The target was a type II toxin-antitoxin system RelE/ParE family toxin from Varibaculum.

Target sequence: MSARYTVSYTRAAYNDLRGISSYISNSLLAPESAKRQTENLREQIRDLDTLPLRYPLVGWEPWRSMGIRRVAAGKYVIFYEVDENQEKVEVIRVVYSGRNLEEITKDLEK

Starting nanobody, numbered sequentially along its chain: QVQLQESGGGLVQPGGSLRLSCAASGSIYSLNFRGWYRQAPGKQRELVAAIITLSRTYYADSVKGRFTISRDNAKNTVYLQMNSLKPEDTAVYYCTALGIFSPGPYWGQGTQVTVSS

Predicted structure:
């Protein structure tokens, strides 16, 4: 029987999502794109309720040793923690992945 | 800005116990990692114990079973209970706080723990 995890957001992650939606809708004047992007992010986050260990650990310390994982969702990266004993997932941050973030991640993986 | 204040260090005999406290104040909203490092003279600073967002804990192998980290969110304070202390635990202990993308780790001023007979 596969476990179904309870998925929650930190305050920072919740604010990340609101900021993403507000930026696309209000600054880029693209409310339908904002709705589509936030729906895609929420779906990816909701899907962490099953098999949440399937995505890789982040590449830098102390977060790798603490078991923090990452998953790509379009141009965003979702960072999250899994507690197998309590069957909980908590999304820590949702960030724009950009080239600078990818370069930083590569350097920290050395 | 974040400020961290350690307390609870001191001199203790081998086998004794101490409890360190680390009170946090300021913009602590996004700090996902709270921990303790220690540094003995001539040695590199090492992570001793940490607690993260789901109250999951980490311990260095050298302290497992002897040290316990805990958190009181109402007081924004993290504790390190140190039991069965050994001379090799002698060090300055620093509390730290960090967010995954914060501008850096924040550090307390350090508290001396000395274990000697």
């Amino acid at each position: 029987m596969s476990a179904r995890y309870t998925v929650s957001y930190t305050r920072a992650a919740y604010n990340d999502l609101r900021g993403i939606s507000s930026y696309i809708s209000n600054s880029l004047l693209a409310p339908e794109s904002a709705k589509r992007q936030t729906e895609n992010l929420r779906e990816q986050i909701r899907d962490l309720d099953t098999l949440p260990l399937r995505y890789p650990l982040v590449g830098w310390e102390p977060w790798r040793s603490m078991g923090i994982r990452r998953v790509a969702a379009g141009k965003y990266v979702i960072f999250y923690e899994v507690d197998e004993n309590q069957e909980k997932v908590e999304v820590i941050r949702v960030v724009y992945s950009g080239r600078n973030l990818e370069e930083i991640t590569k350097d920290l993986e050395k | 800005q974040v400020q961290l204040q350690e307390s609870g260090g001191g001199l203790v005999q081998p086998g004794g116990s101490l409890r360190l406290s680390c009170a946090a104040s300021g913009s602590i909203y996004s700090l996902n990692f709270r921990g303790w490092y220690r540094q003995a003279p001539g040695k590199q600073r090492e992570l001793v114990a940490a607690i993260i967002t789901l109250s999951r804990t980490y311990y260095a192998d050298s302290v497992k079973g002897r040290f316990t980290i805990s958190r009181d969110n109402a007081k924004n304070t993290v504790y390190l209970q140190m039991n069965s202390l050994k001379p090799e635990d002698t060090a300055v202990y620093y509390c730290t706080a960090l967010g995954i993308f914060s501008p850096g780790p924040y550090w307390g001023q350090g508290t001396q723990v000395t274990v000697s007979s």

All structures and binding effects described here were computed, and none was measured.

## Round 1: Ser30 and Ala50

The binder took two substitutions, serine 30 to glycine and alanine 50 to leucine. The old residues only grazed target Ala12 and Met66, respectively. As a result of the pair, predicted affinity fell sharply. No reliable binding pose emerged; leucine may have crowded Met66, or glycine loosened its loop. The starting design remained the template, the best design so far and the basis for the next round.

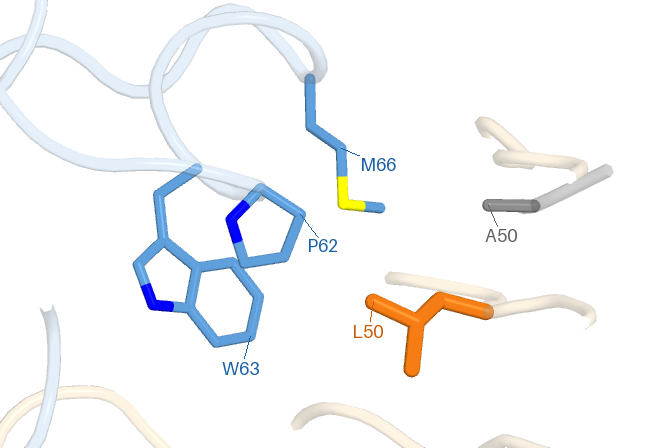
Alanine 50 to leucine, with the old side chain gray, the new one orange, and target Pro62, Trp63 and Met66 blue. Throughout, dashed lines are the polar contacts of just the one model drawn; the discussion ignores those that don't recur across predictions.

## Round 2: Asn32

Asparagine 32 to aspartate altered a residue resting against target Trp63 and Ile92. Relative to the template, it made the nanobody a far poorer predicted binder. The complex could not be modelled with confidence, perhaps because burying a charge beside two hydrophobic side chains is costly.

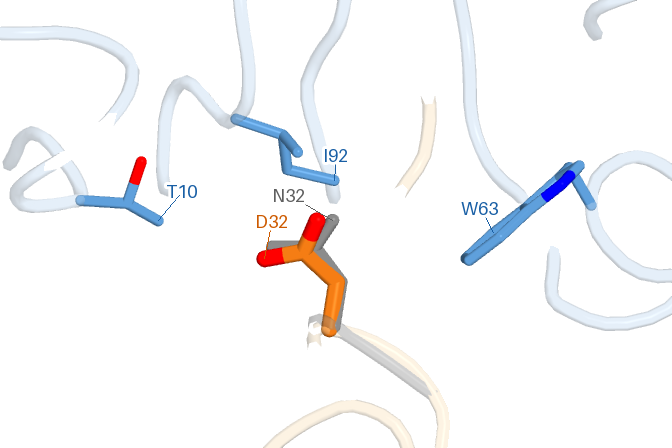
Asparagine 32 to aspartate, overlaid on the template's pose near target Trp63 and Ile92.

## Round 3: Leu54

Leucine 54 to asparagine replaced a side chain lying across target Glu81, Asp83, Lys88, Val89 and Glu90. With this substitution, the binder was expected to grip more loosely than the template. Its placement was uncertain. Even charged residues have carbon-rich stems, which leucine probably covered better.

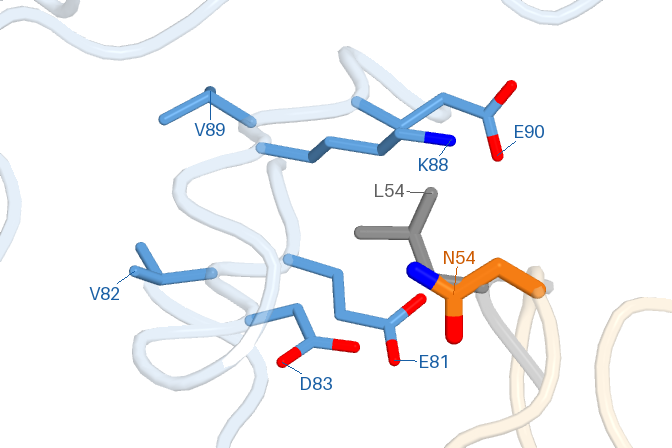
Leucine 54 to asparagine, overlaid on the template's pose near target Glu81, Lys88 and Glu90.

## Round 4: Tyr29, Thr53 and Arg56

This round combined tyrosine 29 to serine, threonine 53 to asparagine and arginine 56 to lysine. Tyr29 had touched target Arg11, Ala12 and Asn15, and Thr53 had hydrogen-bonded to target Glu81 and Glu90. Arg56 had formed a salt bridge with target Glu81 and a hydrogen bond to the Met66 backbone. In the prediction, the combination appeared to improve binding, and it became the template.

Ser29 kept only Arg11, Asn53 bonded to Glu90, and Lys56 leaned on Met66. Meanwhile, the backbones of binder Ile100 and Phe101 gained hydrogen bonds to target Arg93. Giving up local contacts may have let their loop, CDR3, seat better, though no single substitution could be credited.

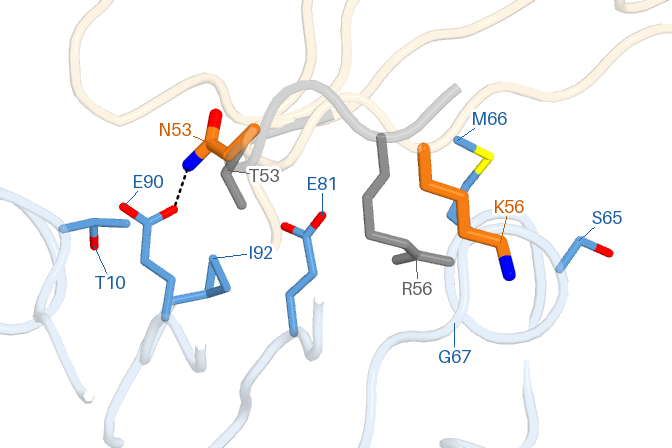
Arginine 56 to lysine and threonine 53 to asparagine, with target Met66, Glu81 and Glu90.

## Round 5: Asn32

Asparagine 32 to aspartate was tried on the new template, where Asn32 still met target Trp63 and Ile92. The complex was predicted to form much less readily. Aspartate kept both neighbours, but binder Asn53 lost its hydrogen bond to target Glu90. Since aspartate and asparagine are similar in shape, charge was again the likely problem.

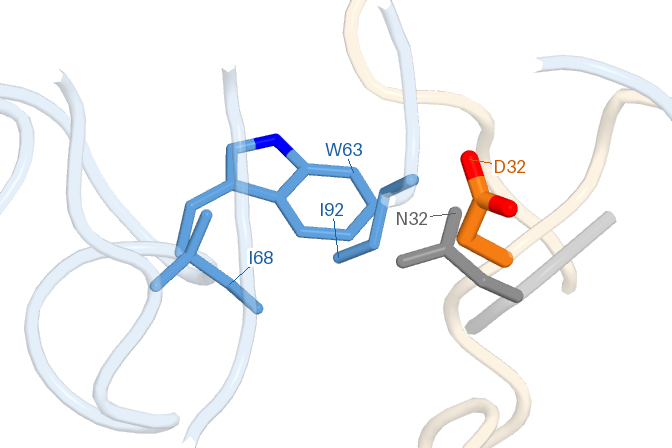
Asparagine 32 to aspartate, with target Trp63, Ile68 and Ile92.

## Round 6: Leu54, Tyr58 and Leu98

Leucine 54 to asparagine came with tyrosine 58 to alanine and leucine 98 to glutamine. On the target, Leu54 had covered the strands around Glu81, Tyr58 had touched Met66, and Leu98 had met Trp63 and Leu108. The variant was a much weaker binder in the model. It found no convincing pose, plausibly because hydrophobic packing was stripped from several places at once.

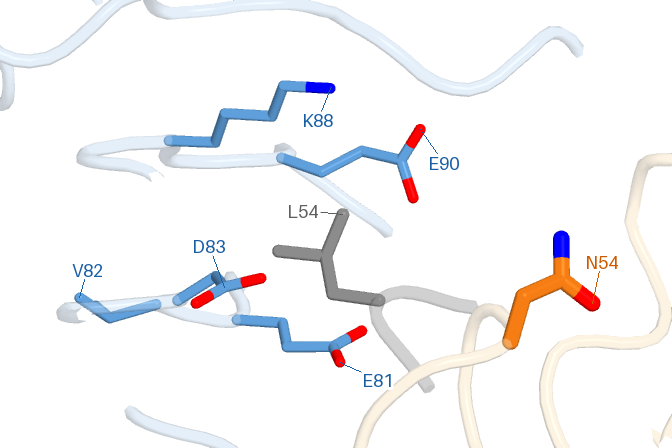
Leucine 54 to asparagine, overlaid on the template's pose near target Glu81, Val82 and Asp83.

## Round 7: Leu98, Phe101 and Ser102

The substitutions were leucine 98 to glutamine, phenylalanine 101 to aspartate and serine 102 to alanine. Leu98 had touched target Trp63 and Leu108, Phe101 had nestled among target residues including Trp60, Phe79, Val95 and Leu101, and Ser102 had hydrogen-bonded to target Arg93. As a result of these changes, computed affinity decreased.

Gln98 moved to target Pro62, and Ala102 hardly reached Arg93. Asp101 touched target Val95 and Ile104 and formed a salt bridge with Arg99, which apparently could not repay the combined losses.

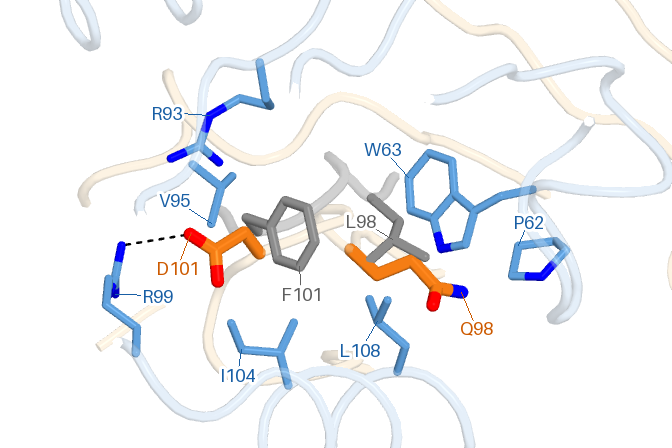
Phenylalanine 101 to aspartate and leucine 98 to glutamine, with target Pro62, Val95 and Arg99.

## Round 8: Leu54

Leucine 54 to asparagine was made alone, where leucine had spanned target Glu81, Val82, Asp83, Lys88 and Glu90. Relative to the template, it gave a far poorer predicted binder. No dependable pose resulted, supporting the inference that this charged patch favored a nonpolar cover.

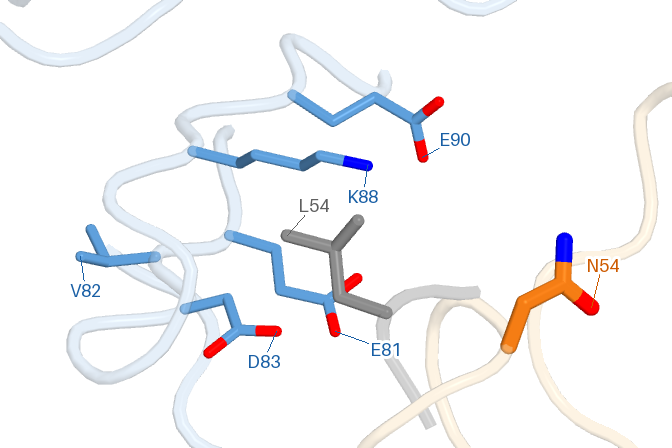
Leucine 54 to asparagine, overlaid on the template's pose near target Val82, Lys88 and Glu90.

## Round 9: Ile51 and Leu98

Isoleucine 51 to valine was paired with leucine 98 to lysine. Ile51 had brushed target Met66, while Leu98 had sat against target Trp63 and Leu108. Once both were made, the binder was expected to hold on far more loosely. Its contacts could not be assigned, but a charge between hydrophobic neighbours was a plausible cause.

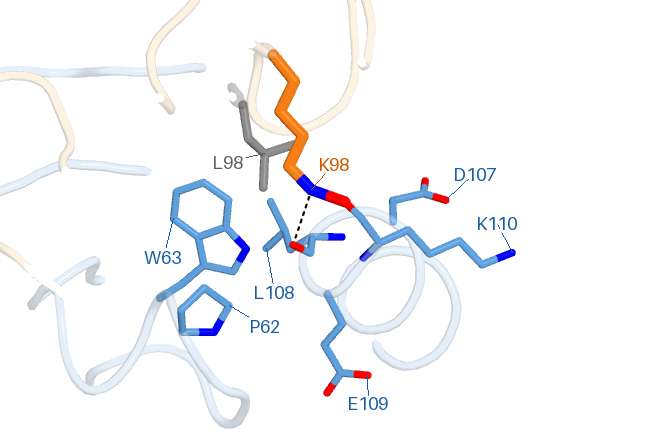
Leucine 98 to lysine, with target Trp63 and Leu108.

## Round 10: Lys56 and Ser102

Lysine 56 to isoleucine accompanied serine 102 to tyrosine. Lys56 had rested on target Met66, and Ser102 had hydrogen-bonded to target Arg93. The pair appeared to impair modelled binding severely. No clear pose remained, and either the branched isoleucine or the bulky tyrosine might have fitted badly.

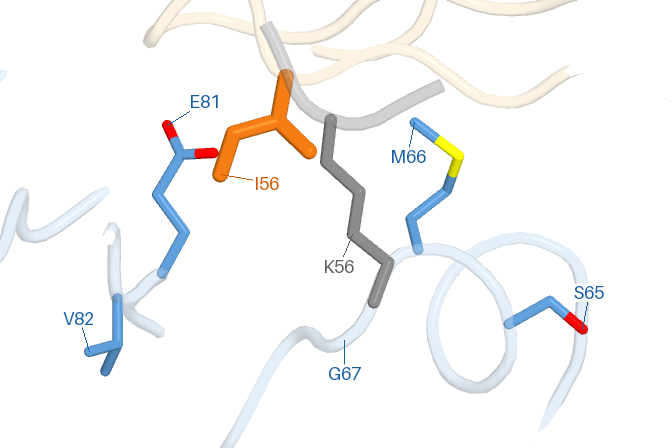
Lysine 56 to isoleucine, with target Met66, Glu81 and Val82.

## Round 11: Ser29 and Gly99

Next came serine 29 to threonine and glycine 99 to aspartate. Ser29 had contacted target Arg11, and Gly99 had skimmed target Trp63. With both substitutions, the complex was expected to form far less readily. The binder could not be placed reliably; possibly CDR3 needed glycine's small size or flexibility.

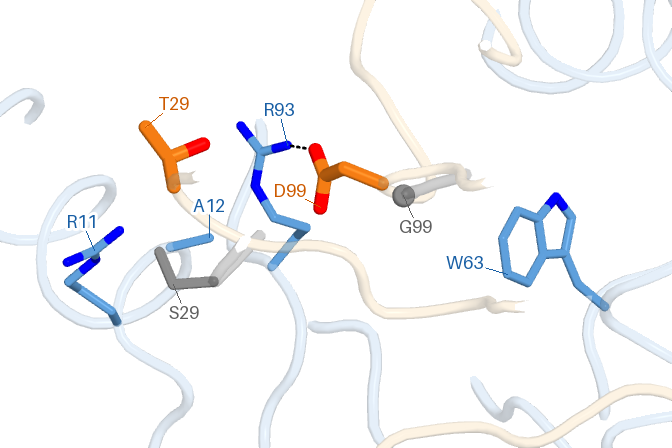
Serine 29 to threonine and glycine 99 to aspartate, with target Arg11, Trp63 and Arg93.

## Round 12: Ser29, Leu98 and Pro105

This round joined serine 29 to alanine, leucine 98 to tyrosine and proline 105 to tyrosine. On the target, Ser29 had touched Arg11, Leu98 had met Trp63 and Leu108, and Pro105 had lain against Asp107. The variant was a weaker predicted binder than the template.

Ala29 scarcely reached Arg11, Tyr98 kept only Trp63, and Tyr105 lay along target Leu108 to Lys110. Binder Asn32 and Ile100 lost touch with target Trp63 and Phe79, respectively, suggesting that gains at the edge came at the centre's expense.

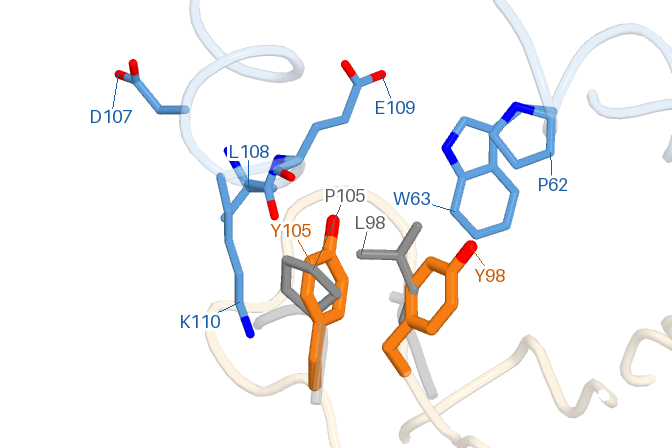
Proline 105 to tyrosine and leucine 98 to tyrosine, with target Trp63, Leu108 and Lys110.

## Round 13: Ile52

Isoleucine 52 to methionine changed a residue in contact with target Met66 and Glu81. As a result, predicted affinity increased, and the variant became the template. Met52 kept both contacts and added target Trp63 and Ile68. Its longer, unbranched side chain probably reached further into this hydrophobic patch.

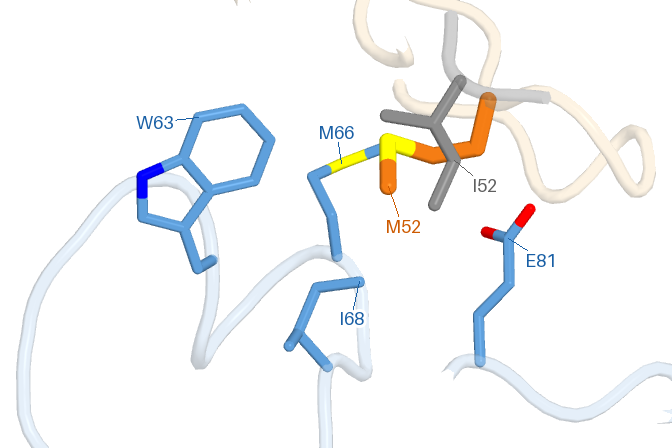
Isoleucine 52 to methionine, with target Trp63, Met66, Ile68 and Glu81.

## Round 14: Lys56 and Pro103

Lysine 56 to asparagine was combined with proline 103 to arginine. Lys56 had leaned on target Met66, while Pro103 had no lasting target contact. Relative to the template, the pair made a better predicted binder, and both were carried forward.

Asn56 kept Met66 and hydrogen-bonded to target Glu81 and the Val82 backbone, whereas Arg103 found no steady partner. The pose shifted: binder Phe33 and Tyr37 reached target Leu108, binder Leu47 met target Pro62, and binder Asn32 and Met52 left target Trp63. The new hydrogen bonds offered one explanation, but removing proline might also have reshaped CDR3.

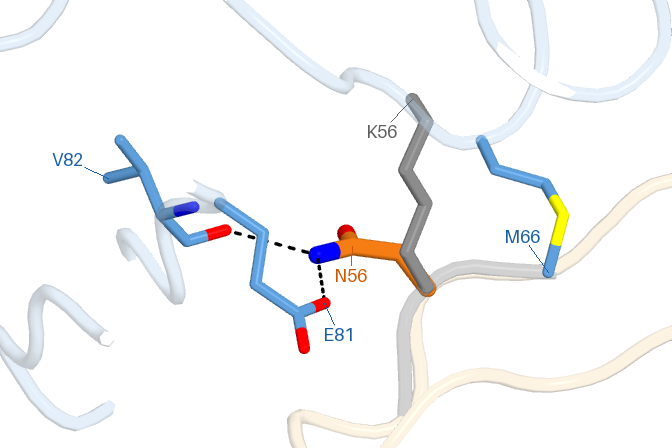
Lysine 56 to asparagine, with the old binder overlaid on the new pose near target Met66, Glu81 and Val82.

## Round 15: Phe101

Phenylalanine 101 to glutamine replaced a ring surrounded by target Phe79, Arg93, Val95, Arg99, Asn100, Leu101 and Ile104. Once it was made, the binder was predicted to grip less tightly. Gln101 retained only Phe79, Arg93 and Val95. The backbone hydrogen bond to Arg93 survived, so the loss likely reflected the missing ring's packing.

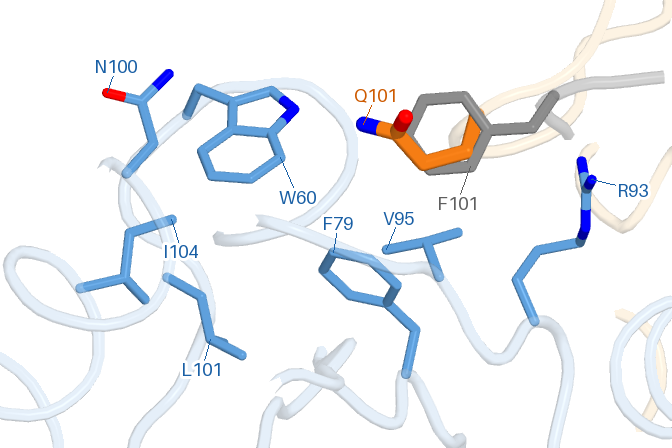
Phenylalanine 101 to glutamine, with target Phe79, Arg93, Val95 and Leu101.

## Round 16: Leu54, Tyr58 and Phe101

Leucine 54 to asparagine, tyrosine 58 to asparagine and phenylalanine 101 to aspartate were made together. On the target, Leu54 had covered the Glu81 region, Tyr58 had touched Pro62, Ser65 and Met66, and Phe101 had occupied the Phe79 patch. The set appeared to impair predicted binding greatly. No trustworthy pose emerged, consistent with losing large packing groups across the interface.

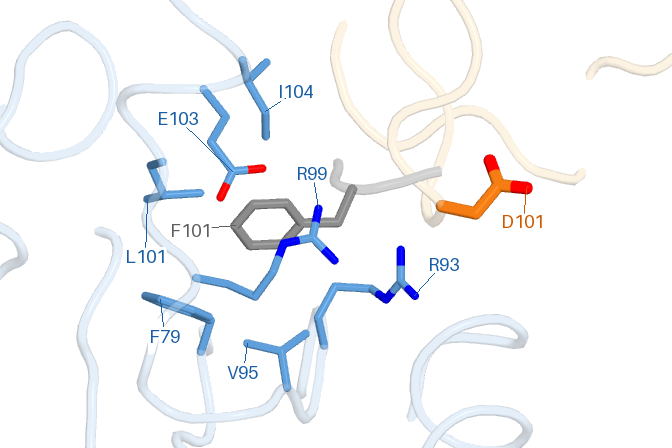
Phenylalanine 101 to aspartate, overlaid on the template's pose near target Phe79, Arg93 and Val95.

## Round 17: Phe101

Phenylalanine 101 to aspartate was then made alone, where the ring had lain among target Phe79, Val95, Leu101 and their neighbours. The modelled complex formed much less readily. Asp101 made a salt bridge with target Arg93, and its backbone hydrogen-bonded to target Arg99, but its hydrophobic contacts vanished. Charge pairing seemed a poor replacement for filling this patch.

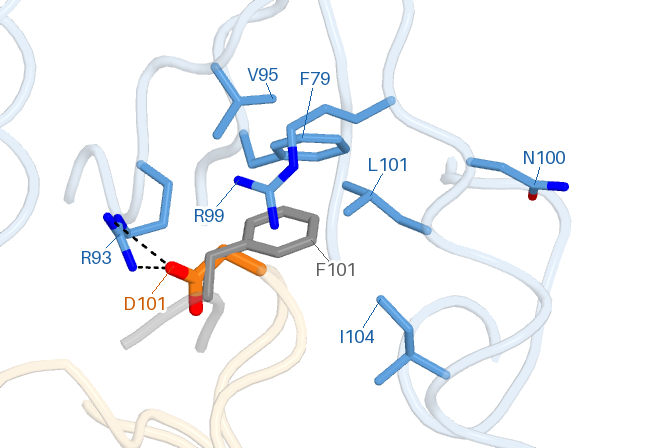
Phenylalanine 101 to aspartate, with target Phe79, Arg93 and Arg99.

## Round 18: Ile51 and Pro105

Isoleucine 51 to methionine came with proline 105 to glutamine. Ile51 had grazed target Met66, and Pro105 had rested on target Asp107 and Leu108. This variant was computed to be a weaker binder. Met51 stayed peripheral, while Gln105 kept Leu108 and hydrogen-bonded to the target's Glu109 backbone. Binder Ile100 lost its backbone bond to target Arg93, hinting that CDR3 had settled less favorably.

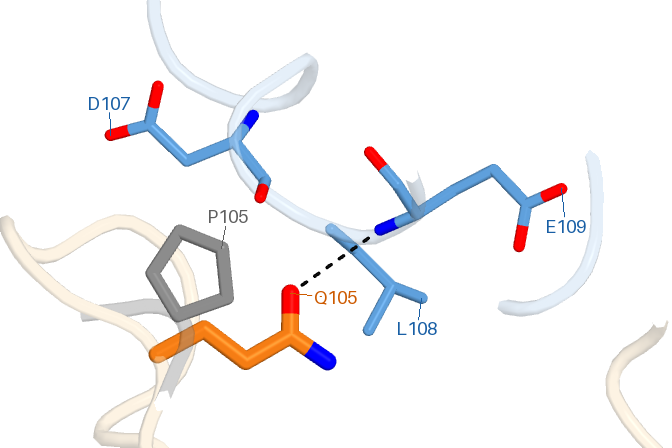
Proline 105 to glutamine, with target Asp107, Leu108 and Glu109.

## Round 19: Ser29, Asn53 and Ile100

The substitutions were serine 29 to asparagine, asparagine 53 to leucine and isoleucine 100 to threonine. Ser29 had brushed target Arg11, Asn53 had hydrogen-bonded to target Glu81 and Glu90, and Ile100 had sat among target Trp63, Ile92 and Ile104. As a result of the three, predicted affinity dropped steeply. The pose was unresolved; losing a polar partner for Glu90 or hydrophobic bulk at position 100 could each have contributed.

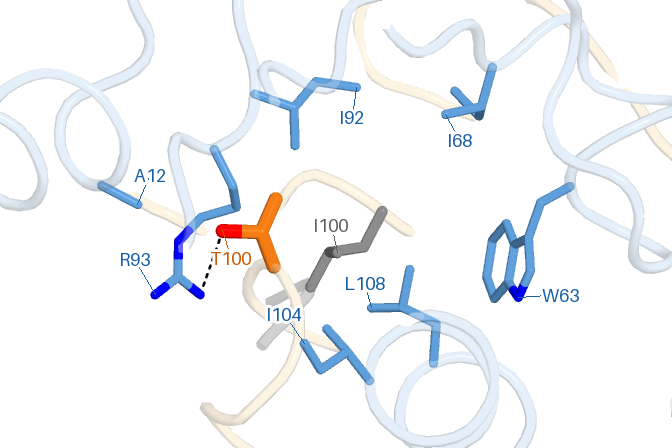
Isoleucine 100 to threonine, with target Trp63, Ile92 and Ile104.

## The final design

The best design was the template from round 14, predicted to bind far better than the start. It carried tyrosine 29 to serine, isoleucine 52 to methionine, threonine 53 to asparagine, arginine 56 to asparagine (by way of lysine) and proline 103 to arginine.

Final sequence: QVQLQESGGGLVQPGGSLRLSCAASGSISSLNFRGWYRQAPGKQRELVAAIMNLSNTYYADSVKGRFTISRDNAKNTVYLQMNSLKPEDTAVYYCTALGIFSRGPYWGQGTQVTVSS

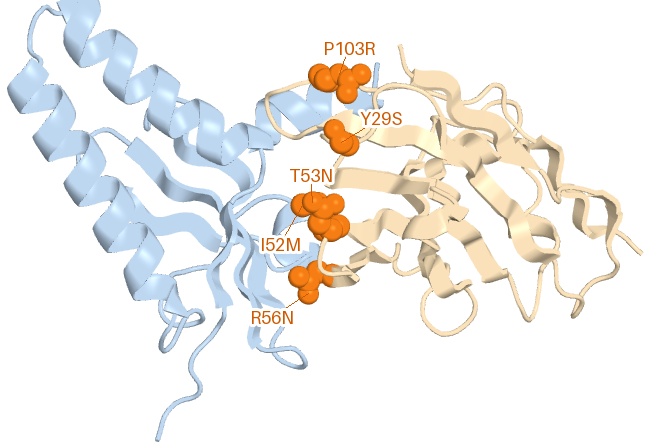
The final complex, with the target pale blue, the binder pale orange and side chains that differ from the start as orange spheres.

## What the predictions favored

Single substitutions gave the clearest lessons. The predictions favored an aromatic ring at binder position 101 against target Phe79, Val95 and Leu101, leucine at 54 across the strands bearing target Glu81 and Glu90, and a flexible, hydrophobic methionine at 52 beside target Met66 and Ile68.

Less directly, they favored small hydrogen-bonding side chains at binder positions 53 and 56, facing target Glu90 and Glu81. They also supported keeping binder Tyr58, Leu98, Ile100 and Pro105 for packing, although these were changed only in combinations.

The substitutions to avoid were aspartate at 32, at least in the earlier pose, asparagine at 54, and glutamine or aspartate at 101. Trading hydrophobic packing for a new salt bridge did not pay in these predictions, even where the target offered a charged partner.